The target is a TipAS antibiotic-recognition domain-containing protein from Actinomycetota.

Target sequence, possibly a single domain: MKDSEVFEGADDVQQEKWERDLIEKYPESASHVAESKQRMSGWSKEDVVLIQKELAEIDARLVELIDAGVEPEDSRTQDVIADHFRWVSQFWSPNAEAYVALGDMYNESPDFLERFNGIHPKLAPFQRDAMAHYALNALINE

Starting nanobody, numbered sequentially along the chain: QVQLQESGGGLVQPGGSLRLSCAASGTILDIRIMGWYRQAPGKERELVASIVRDRFTKYAESVEGRFTISRDNVKNTLYLQMNSLKPEDTAMYYCRDYGGRSWGQGTQVTVSS

Every structure here is modeled, and every binding outcome is a prediction rather than a measurement.

## Trial 1: T57L

The mutation is T57L, in CDR2, and predicted affinity for the target worsens. The binder's T57 only grazes target L136, and the leucine variant has no reliable pose. A larger hydrophobic side chain might seem a good partner for L136, and the contacts do not explain the loss.

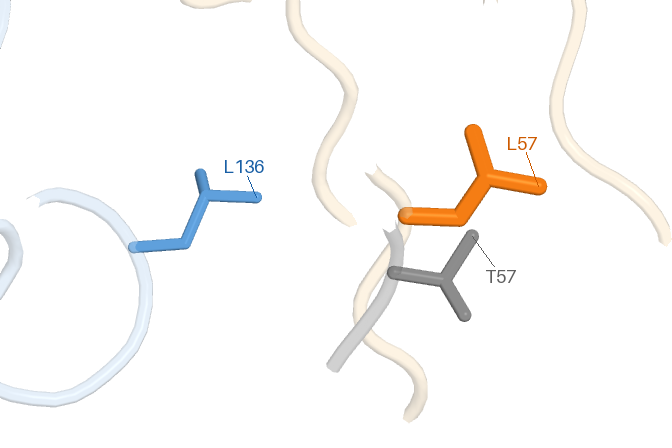
T57L beside target L136, with the old side chain in gray, the new one in orange and the target in blue. In every panel, a dashed line is a polar contact in that particular model; a bond that most other predictions lack is treated as absent in the text.

## Trial 2: R32D, I33L, G99K

If R32D and I33L in CDR1 are made with G99K in CDR3, the binder is expected to bind worse. In the baseline, still the starting design, R32 forms a salt bridge with target D104. Binder I33 rests against target A96, E97, V100 and I140, while G99 skims target E97.

The variant cannot be placed with confidence. An aspartate at 32 could repel D104, but the three effects are not separated.

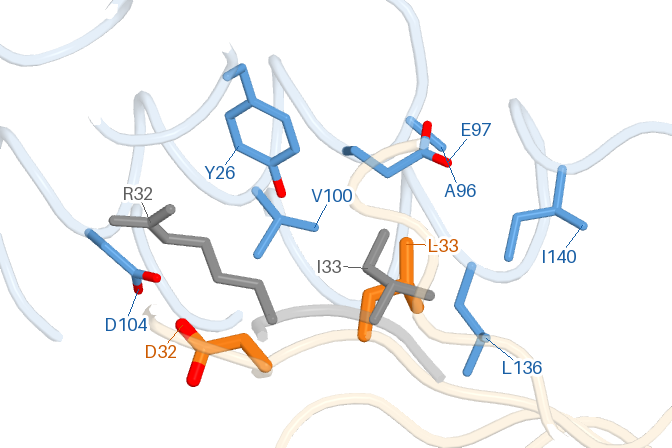
I33L and R32D among target residues including E97, V100, D104 and I140.

## Trial 3: R32S, R55F, G99V

In summary, R32S, R55F and G99V, one in each CDR, are a large predicted setback. Serine gives up the charge that pairs with target D104 and the long side chain that lies against target V100 and A101. R55F removes a positive charge near target R128, which could ease repulsion, but any such benefit is outweighed. No dependable pose emerges to show which mutation matters most.

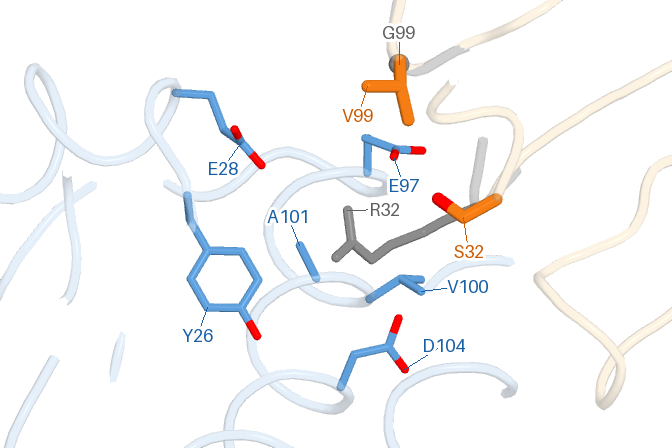
R32S and G99V laid onto the baseline pose, near target E97, V100, A101 and D104.

## Trial 4: Y98K

The computed binding outcome for Y98K in CDR3, compared with the baseline, is a large loss. The binder's Y98 leans on target I140, and the lysine variant finds no convincing pose. A flexible, charged side chain probably covers this hydrophobic residue less well than a broad aromatic ring does.

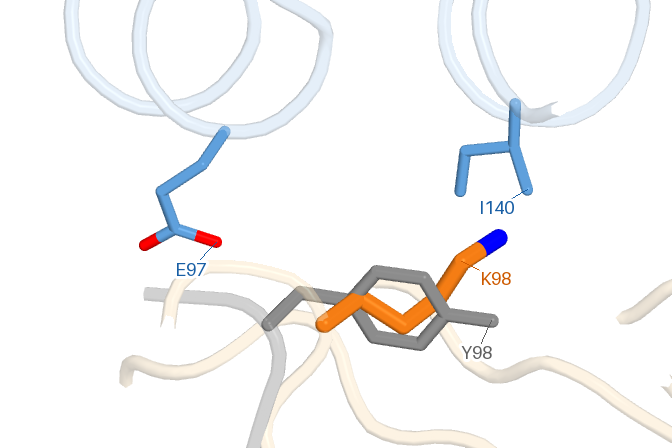
Y98K laid onto the baseline pose, with target E97 and I140.

## Trial 5: I33N, I51Q, K58N

With I33N in CDR1 and I51Q and K58N in CDR2 in place, predicted binding falls sharply. In the baseline, binder I51 brushes target L136, K58 lies along target L136 and N137, and I33 meets a largely nonpolar patch. The variant's placement is uncertain. Polar asparagine at 33 plausibly suits that patch poorly, though either CDR2 mutation could contribute.

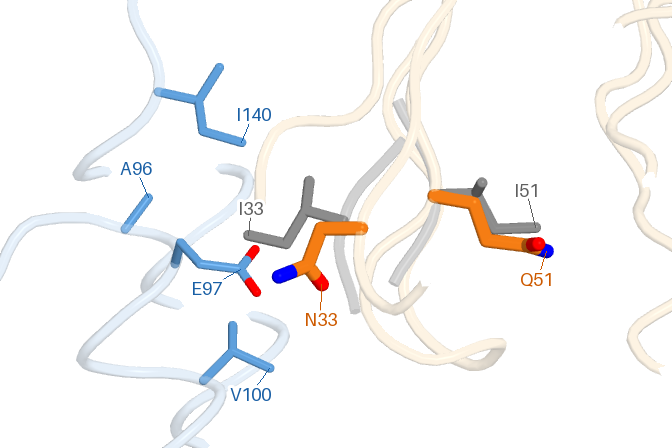
I33N and I51Q laid onto the baseline pose, with target A96, E97, V100 and I140.

## Trial 6: V52M

The mutation is V52M, in CDR2, and modeled affinity worsens greatly. The binder's V52 nestles against target V100, A132 and L136, whereas methionine yields no trustworthy pose. Both side chains are hydrophobic, so shape is the likely problem: a space that fits compact valine may not hold a longer chain.

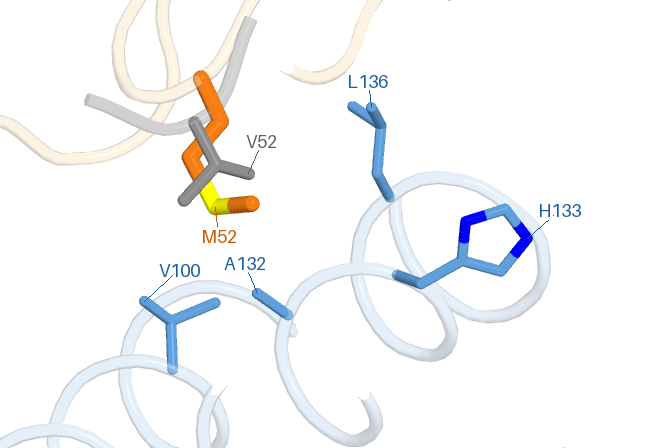
V52M with target V100, A132, H133 and L136.

## Trial 7: G99K

If G99K is made alone in CDR3, the binder is predicted to bind far better. Glycine hardly reaches target E97, while lysine packs against it. The added surface and the positive charge near a glutamate probably both help, although no salt bridge is modeled.

This mutation was also part of the losing combination in trial 2, so a group can conceal a useful member. G99K joins the baseline.

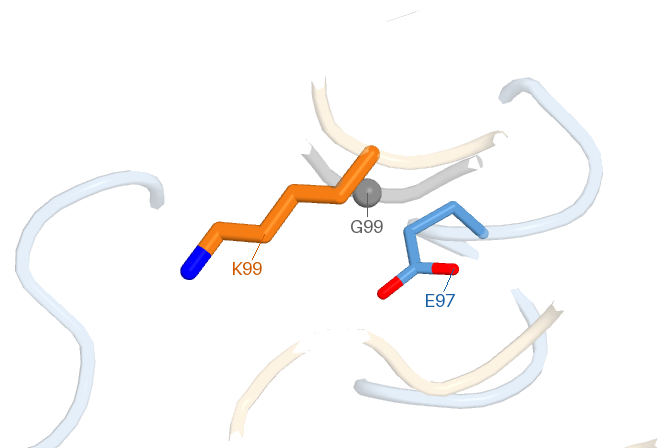
G99K beside target E97.

## Trial 8: R32Y, F56P, Y98L

Taken together, R32Y, F56P and Y98L, spanning all three CDRs, are a major predicted setback. In the new baseline, binder R32 forms salt bridges with target E28 and D104, F56 contacts target D129 and A132, and Y98 contacts target I140.

The variant has no reliable pose. Tyrosine cannot keep the salt bridges, proline constrains the CDR2 backbone, and leucine removes the ring at 98. Any of these could be costly.

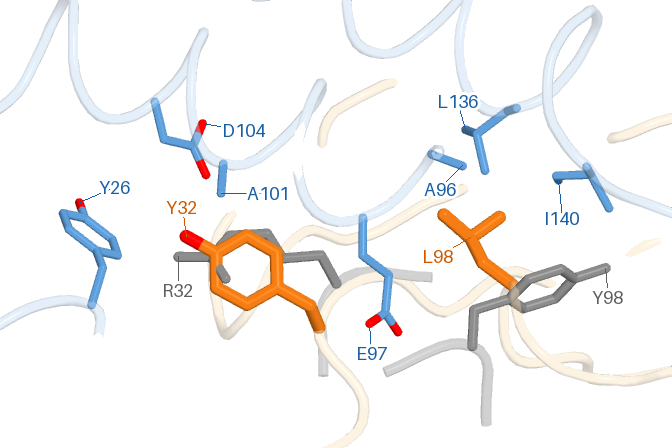
R32Y and Y98L among target residues including E97, A101, D104 and I140.

## Trial 9: K99N

Against the baseline, the predicted binding outcome for K99N in CDR3 is a loss. The shorter, neutral asparagine only grazes target E97, where lysine packs firmly. Binder R55 gains a salt bridge with target D129, but this does not compensate. The result supports the inference that position 99 benefits from reach, positive charge or both.

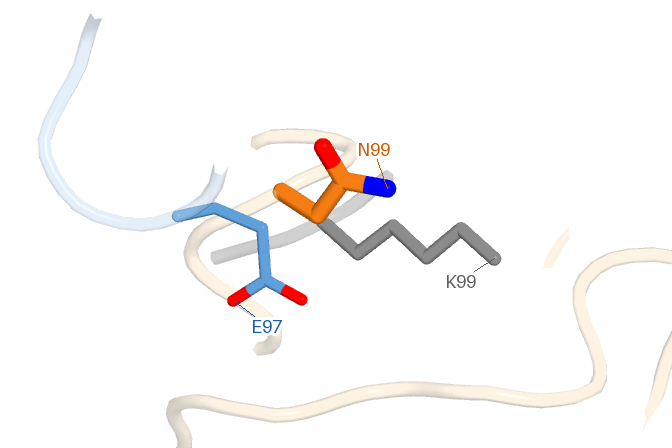
K99N beside target E97.

## Trial 10: S50F

With S50F in place in CDR2, computed binding falls steeply. The small serine lightly touches target L136 and I140. Phenylalanine does pack against I140, and binder Y98 gains contact with target A96. However, binder R32 and I33 lose their backbone hydrogen bonds to target E97, and V52 loses target A132. The ring appears to wedge the binder out of position, trading established contacts for new ones.

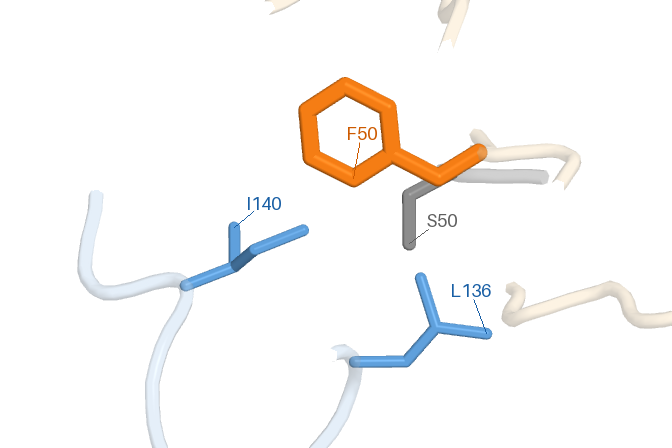
S50F with target L136 and I140.

## Trial 11: D30S, R32N, Y98R

The mutations are D30S and R32N in CDR1 and Y98R in CDR3, and predicted affinity worsens greatly. Binder R98 keeps contact with target I140 and adds a salt bridge to target E97. Neither S30 nor N32 holds a steady contact, so the salt bridges of R32 are gone.

Binder I31 now meets target V100, A101 and D104, while I33 loses V100 and its backbone hydrogen bond to E97. This suggests a shift in CDR1 that the new salt bridge cannot offset.

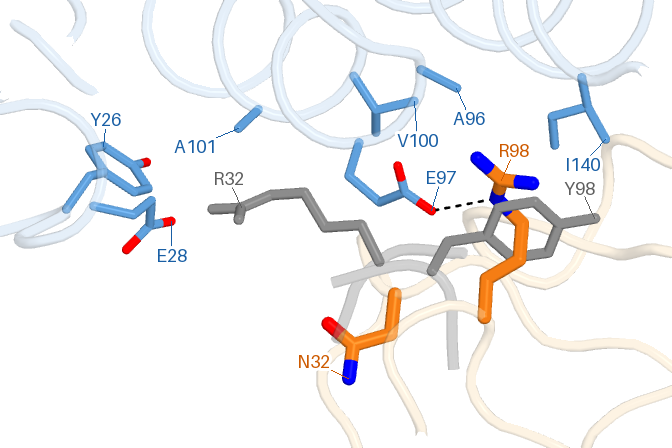
R32N and Y98R among target residues including E28, E97, V100 and I140.

## Trial 12: D30P, R53M, T57I

If D30P in CDR1 is made with R53M and T57I in CDR2, the binder is expected to bind worse. Binder M53 rests against target D104 without arginine's salt bridge, P30 has no steady contact, and I57 skims target L136 as threonine does.

Binder R32 gains a salt bridge to target E97, but loses its backbone hydrogen bond there and its packing against target V100 and A101. Either this rearrangement or the lost charge at 53 could be responsible.

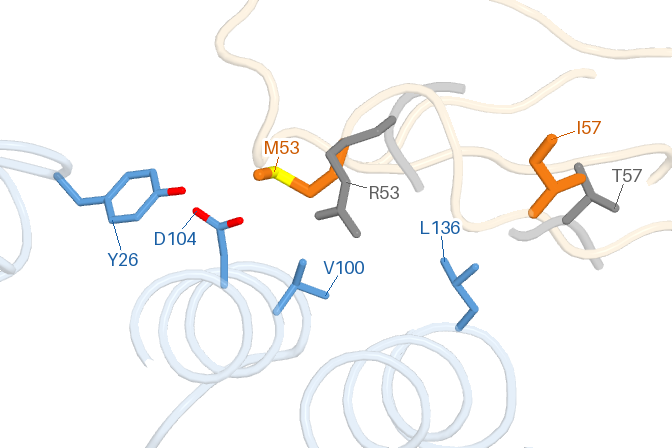
R53M and T57I with target Y26, V100, D104 and L136.

## Trial 13: F56V

In summary, F56V in CDR2 is a predicted improvement. Phenylalanine contacts target D129 and A132, while valine keeps A132 and picks up target H133. The neighboring binder residue R55 now forms salt bridges with target D104 and D129 and packs against target R128. Removing the ring may give this arginine access to the acidic side chains. F56V is carried forward with G99K.

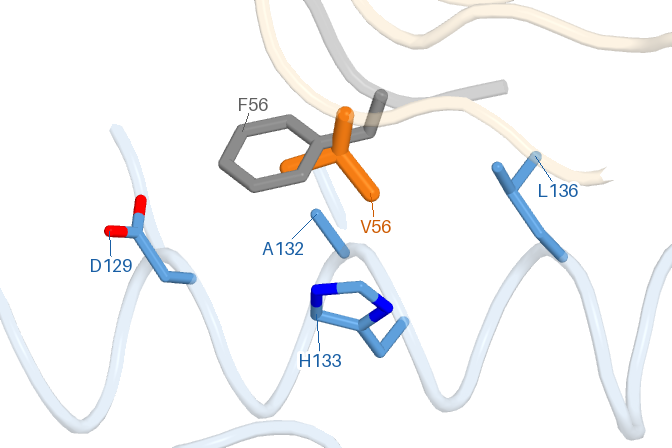
F56V with target D129, A132, H133 and L136.

## Trial 14: D30G, R53N, Y98F

The modeled binding outcome for D30G, R53N and Y98F, one in each CDR, is a gain over the baseline. Binder G30 still only brushes target E97, but no longer brings a negative charge near it. N53 replaces a salt bridge to target D104 with a hydrogen bond, and R55 loses its own bridge to D104. F98 keeps the contact with target I140, suggesting that tyrosine's hydroxyl is dispensable.

The contacts do not clearly explain the gain, and no single mutation can be credited. All three join the baseline.

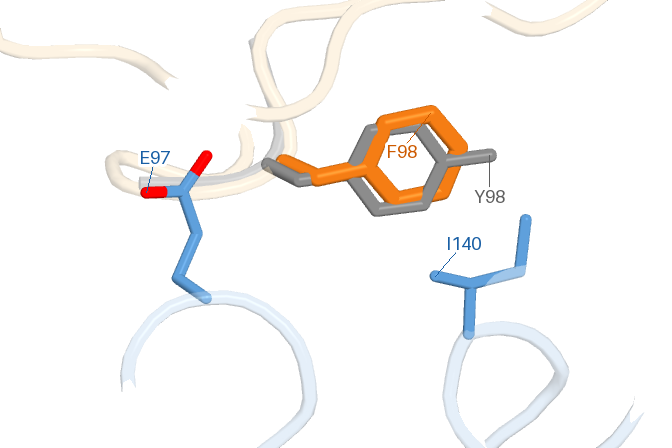
Y98F with target E97 and I140.

## Trial 15: T57I

With T57I in place in CDR2, predicted binding stays about level. Threonine lightly touches target H133 and L136, and isoleucine only grazes L136. Unlike the leucine of trial 1, isoleucine shares threonine's branching at the beta carbon, which may explain why it is tolerated, though the baselines differ. The baseline keeps T57.

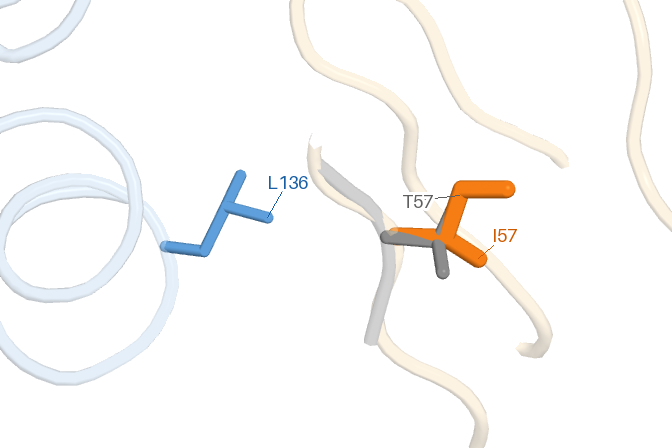
T57I beside target L136.

## Trial 16: S50Y

The mutation is S50Y, in CDR2, and computed affinity worsens greatly. Serine sits at the edge of contact with target L136 and I140, and the tyrosine variant cannot be placed reliably. Together with S50F, this suggests that there is too little room for an aromatic ring, with or without a hydroxyl.

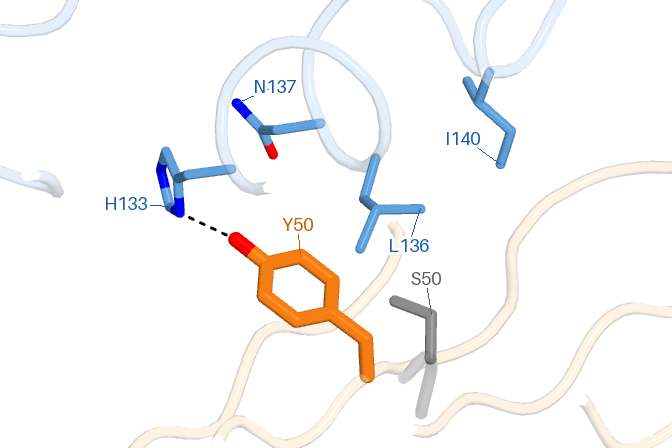
S50Y with target H133, L136, N137 and I140.

## Trial 17: I33P

If I33P is made in CDR1, the binder is predicted to bind far worse. Isoleucine supplies both packing against target A96, E97, V100 and I140 and a backbone hydrogen bond to E97. Proline has less reach, lacks the backbone NH and restricts the loop, so it could disrupt both roles. No dependable pose is available to confirm this.

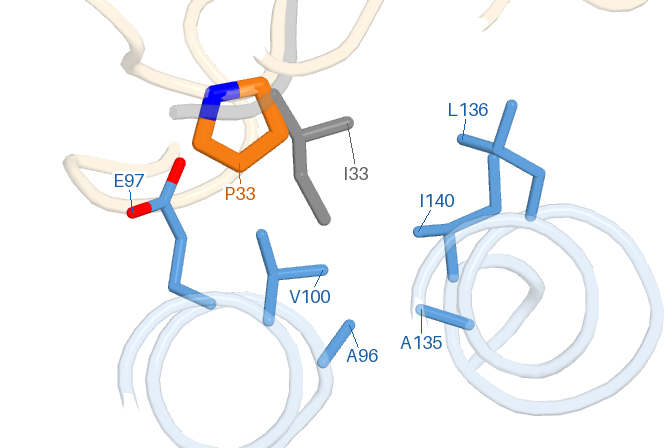
I33P laid onto the baseline pose, near target A96, E97, V100 and I140.

## Trial 18: I31H, R32L, V56T

Taken together, I31H and R32L in CDR1 and V56T in CDR2 are a large predicted setback. Binder H31 skims target E97 as isoleucine does, and T56 keeps target A132 while exchanging H133 for L136. Binder L32 retains the backbone hydrogen bond to E97 and the packing against target V100 and A101, but loses the salt bridge to target D104. That lost charge pair is a plausible cause, although it is not isolated here.

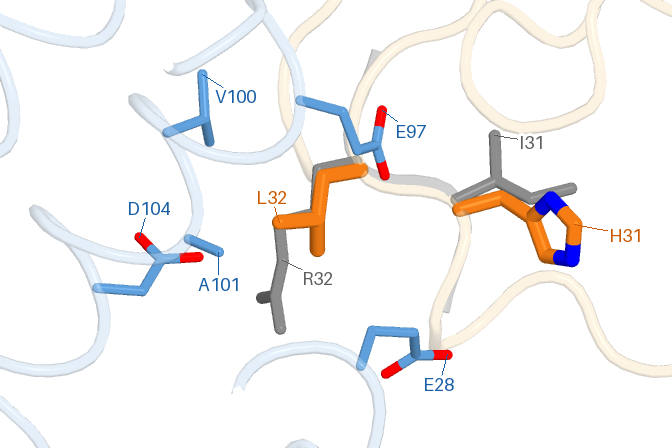
R32L and I31H with target E28, E97, V100, A101 and D104.

## What the predictions favor

The best design is that of trial 14, carrying D30G, R53N, F56V, Y98F and G99K. It has a confidently modeled interface and is predicted to bind far better than the start.

Final sequence: QVQLQESGGGLVQPGGSLRLSCAASGTILGIRIMGWYRQAPGKERELVASIVNDRVTKYAESVEGRFTISRDNVKNTLYLQMNSLKPEDTAMYYCRDFKGRSWGQGTQVTVSS

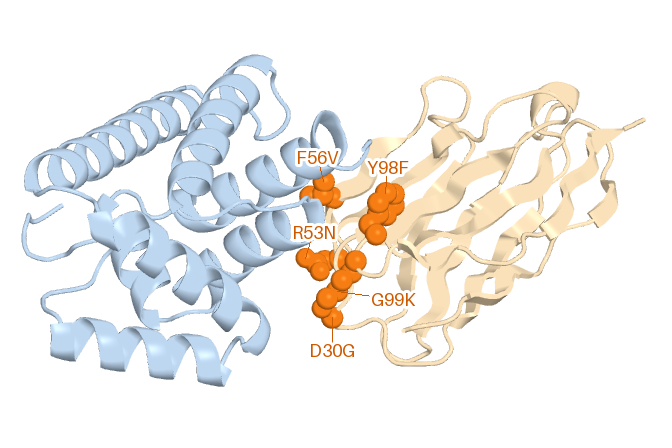
The final complex, with the target in pale blue, the binder in pale orange and side chains that differ from the start as orange spheres.

The predictions favor closely fitting hydrophobic side chains over the target's nonpolar surface of A96, V100, A132, L136 and I140. The binder supplies isoleucine at 33, compact valines at 52 and 56, and an aromatic ring at 98. Its K58 also lies along target L136 and hydrogen bonds to target N137.

The target's acidic residues favor positive or hydrogen-bonding partners. Target D104 pairs with binder R32 and N53, target D129 with binder R55, and target E97 with binder K99 and the backbone at 32 and 33. Every variant that replaces R32 fares worse, although each also carries other mutations.

The predictions disfavor aromatic bulk at binder position 50, methionine at 52, proline at 33, leucine at 57 and lysine at 98. At 99, they prefer long, positive lysine to either glycine or asparagine.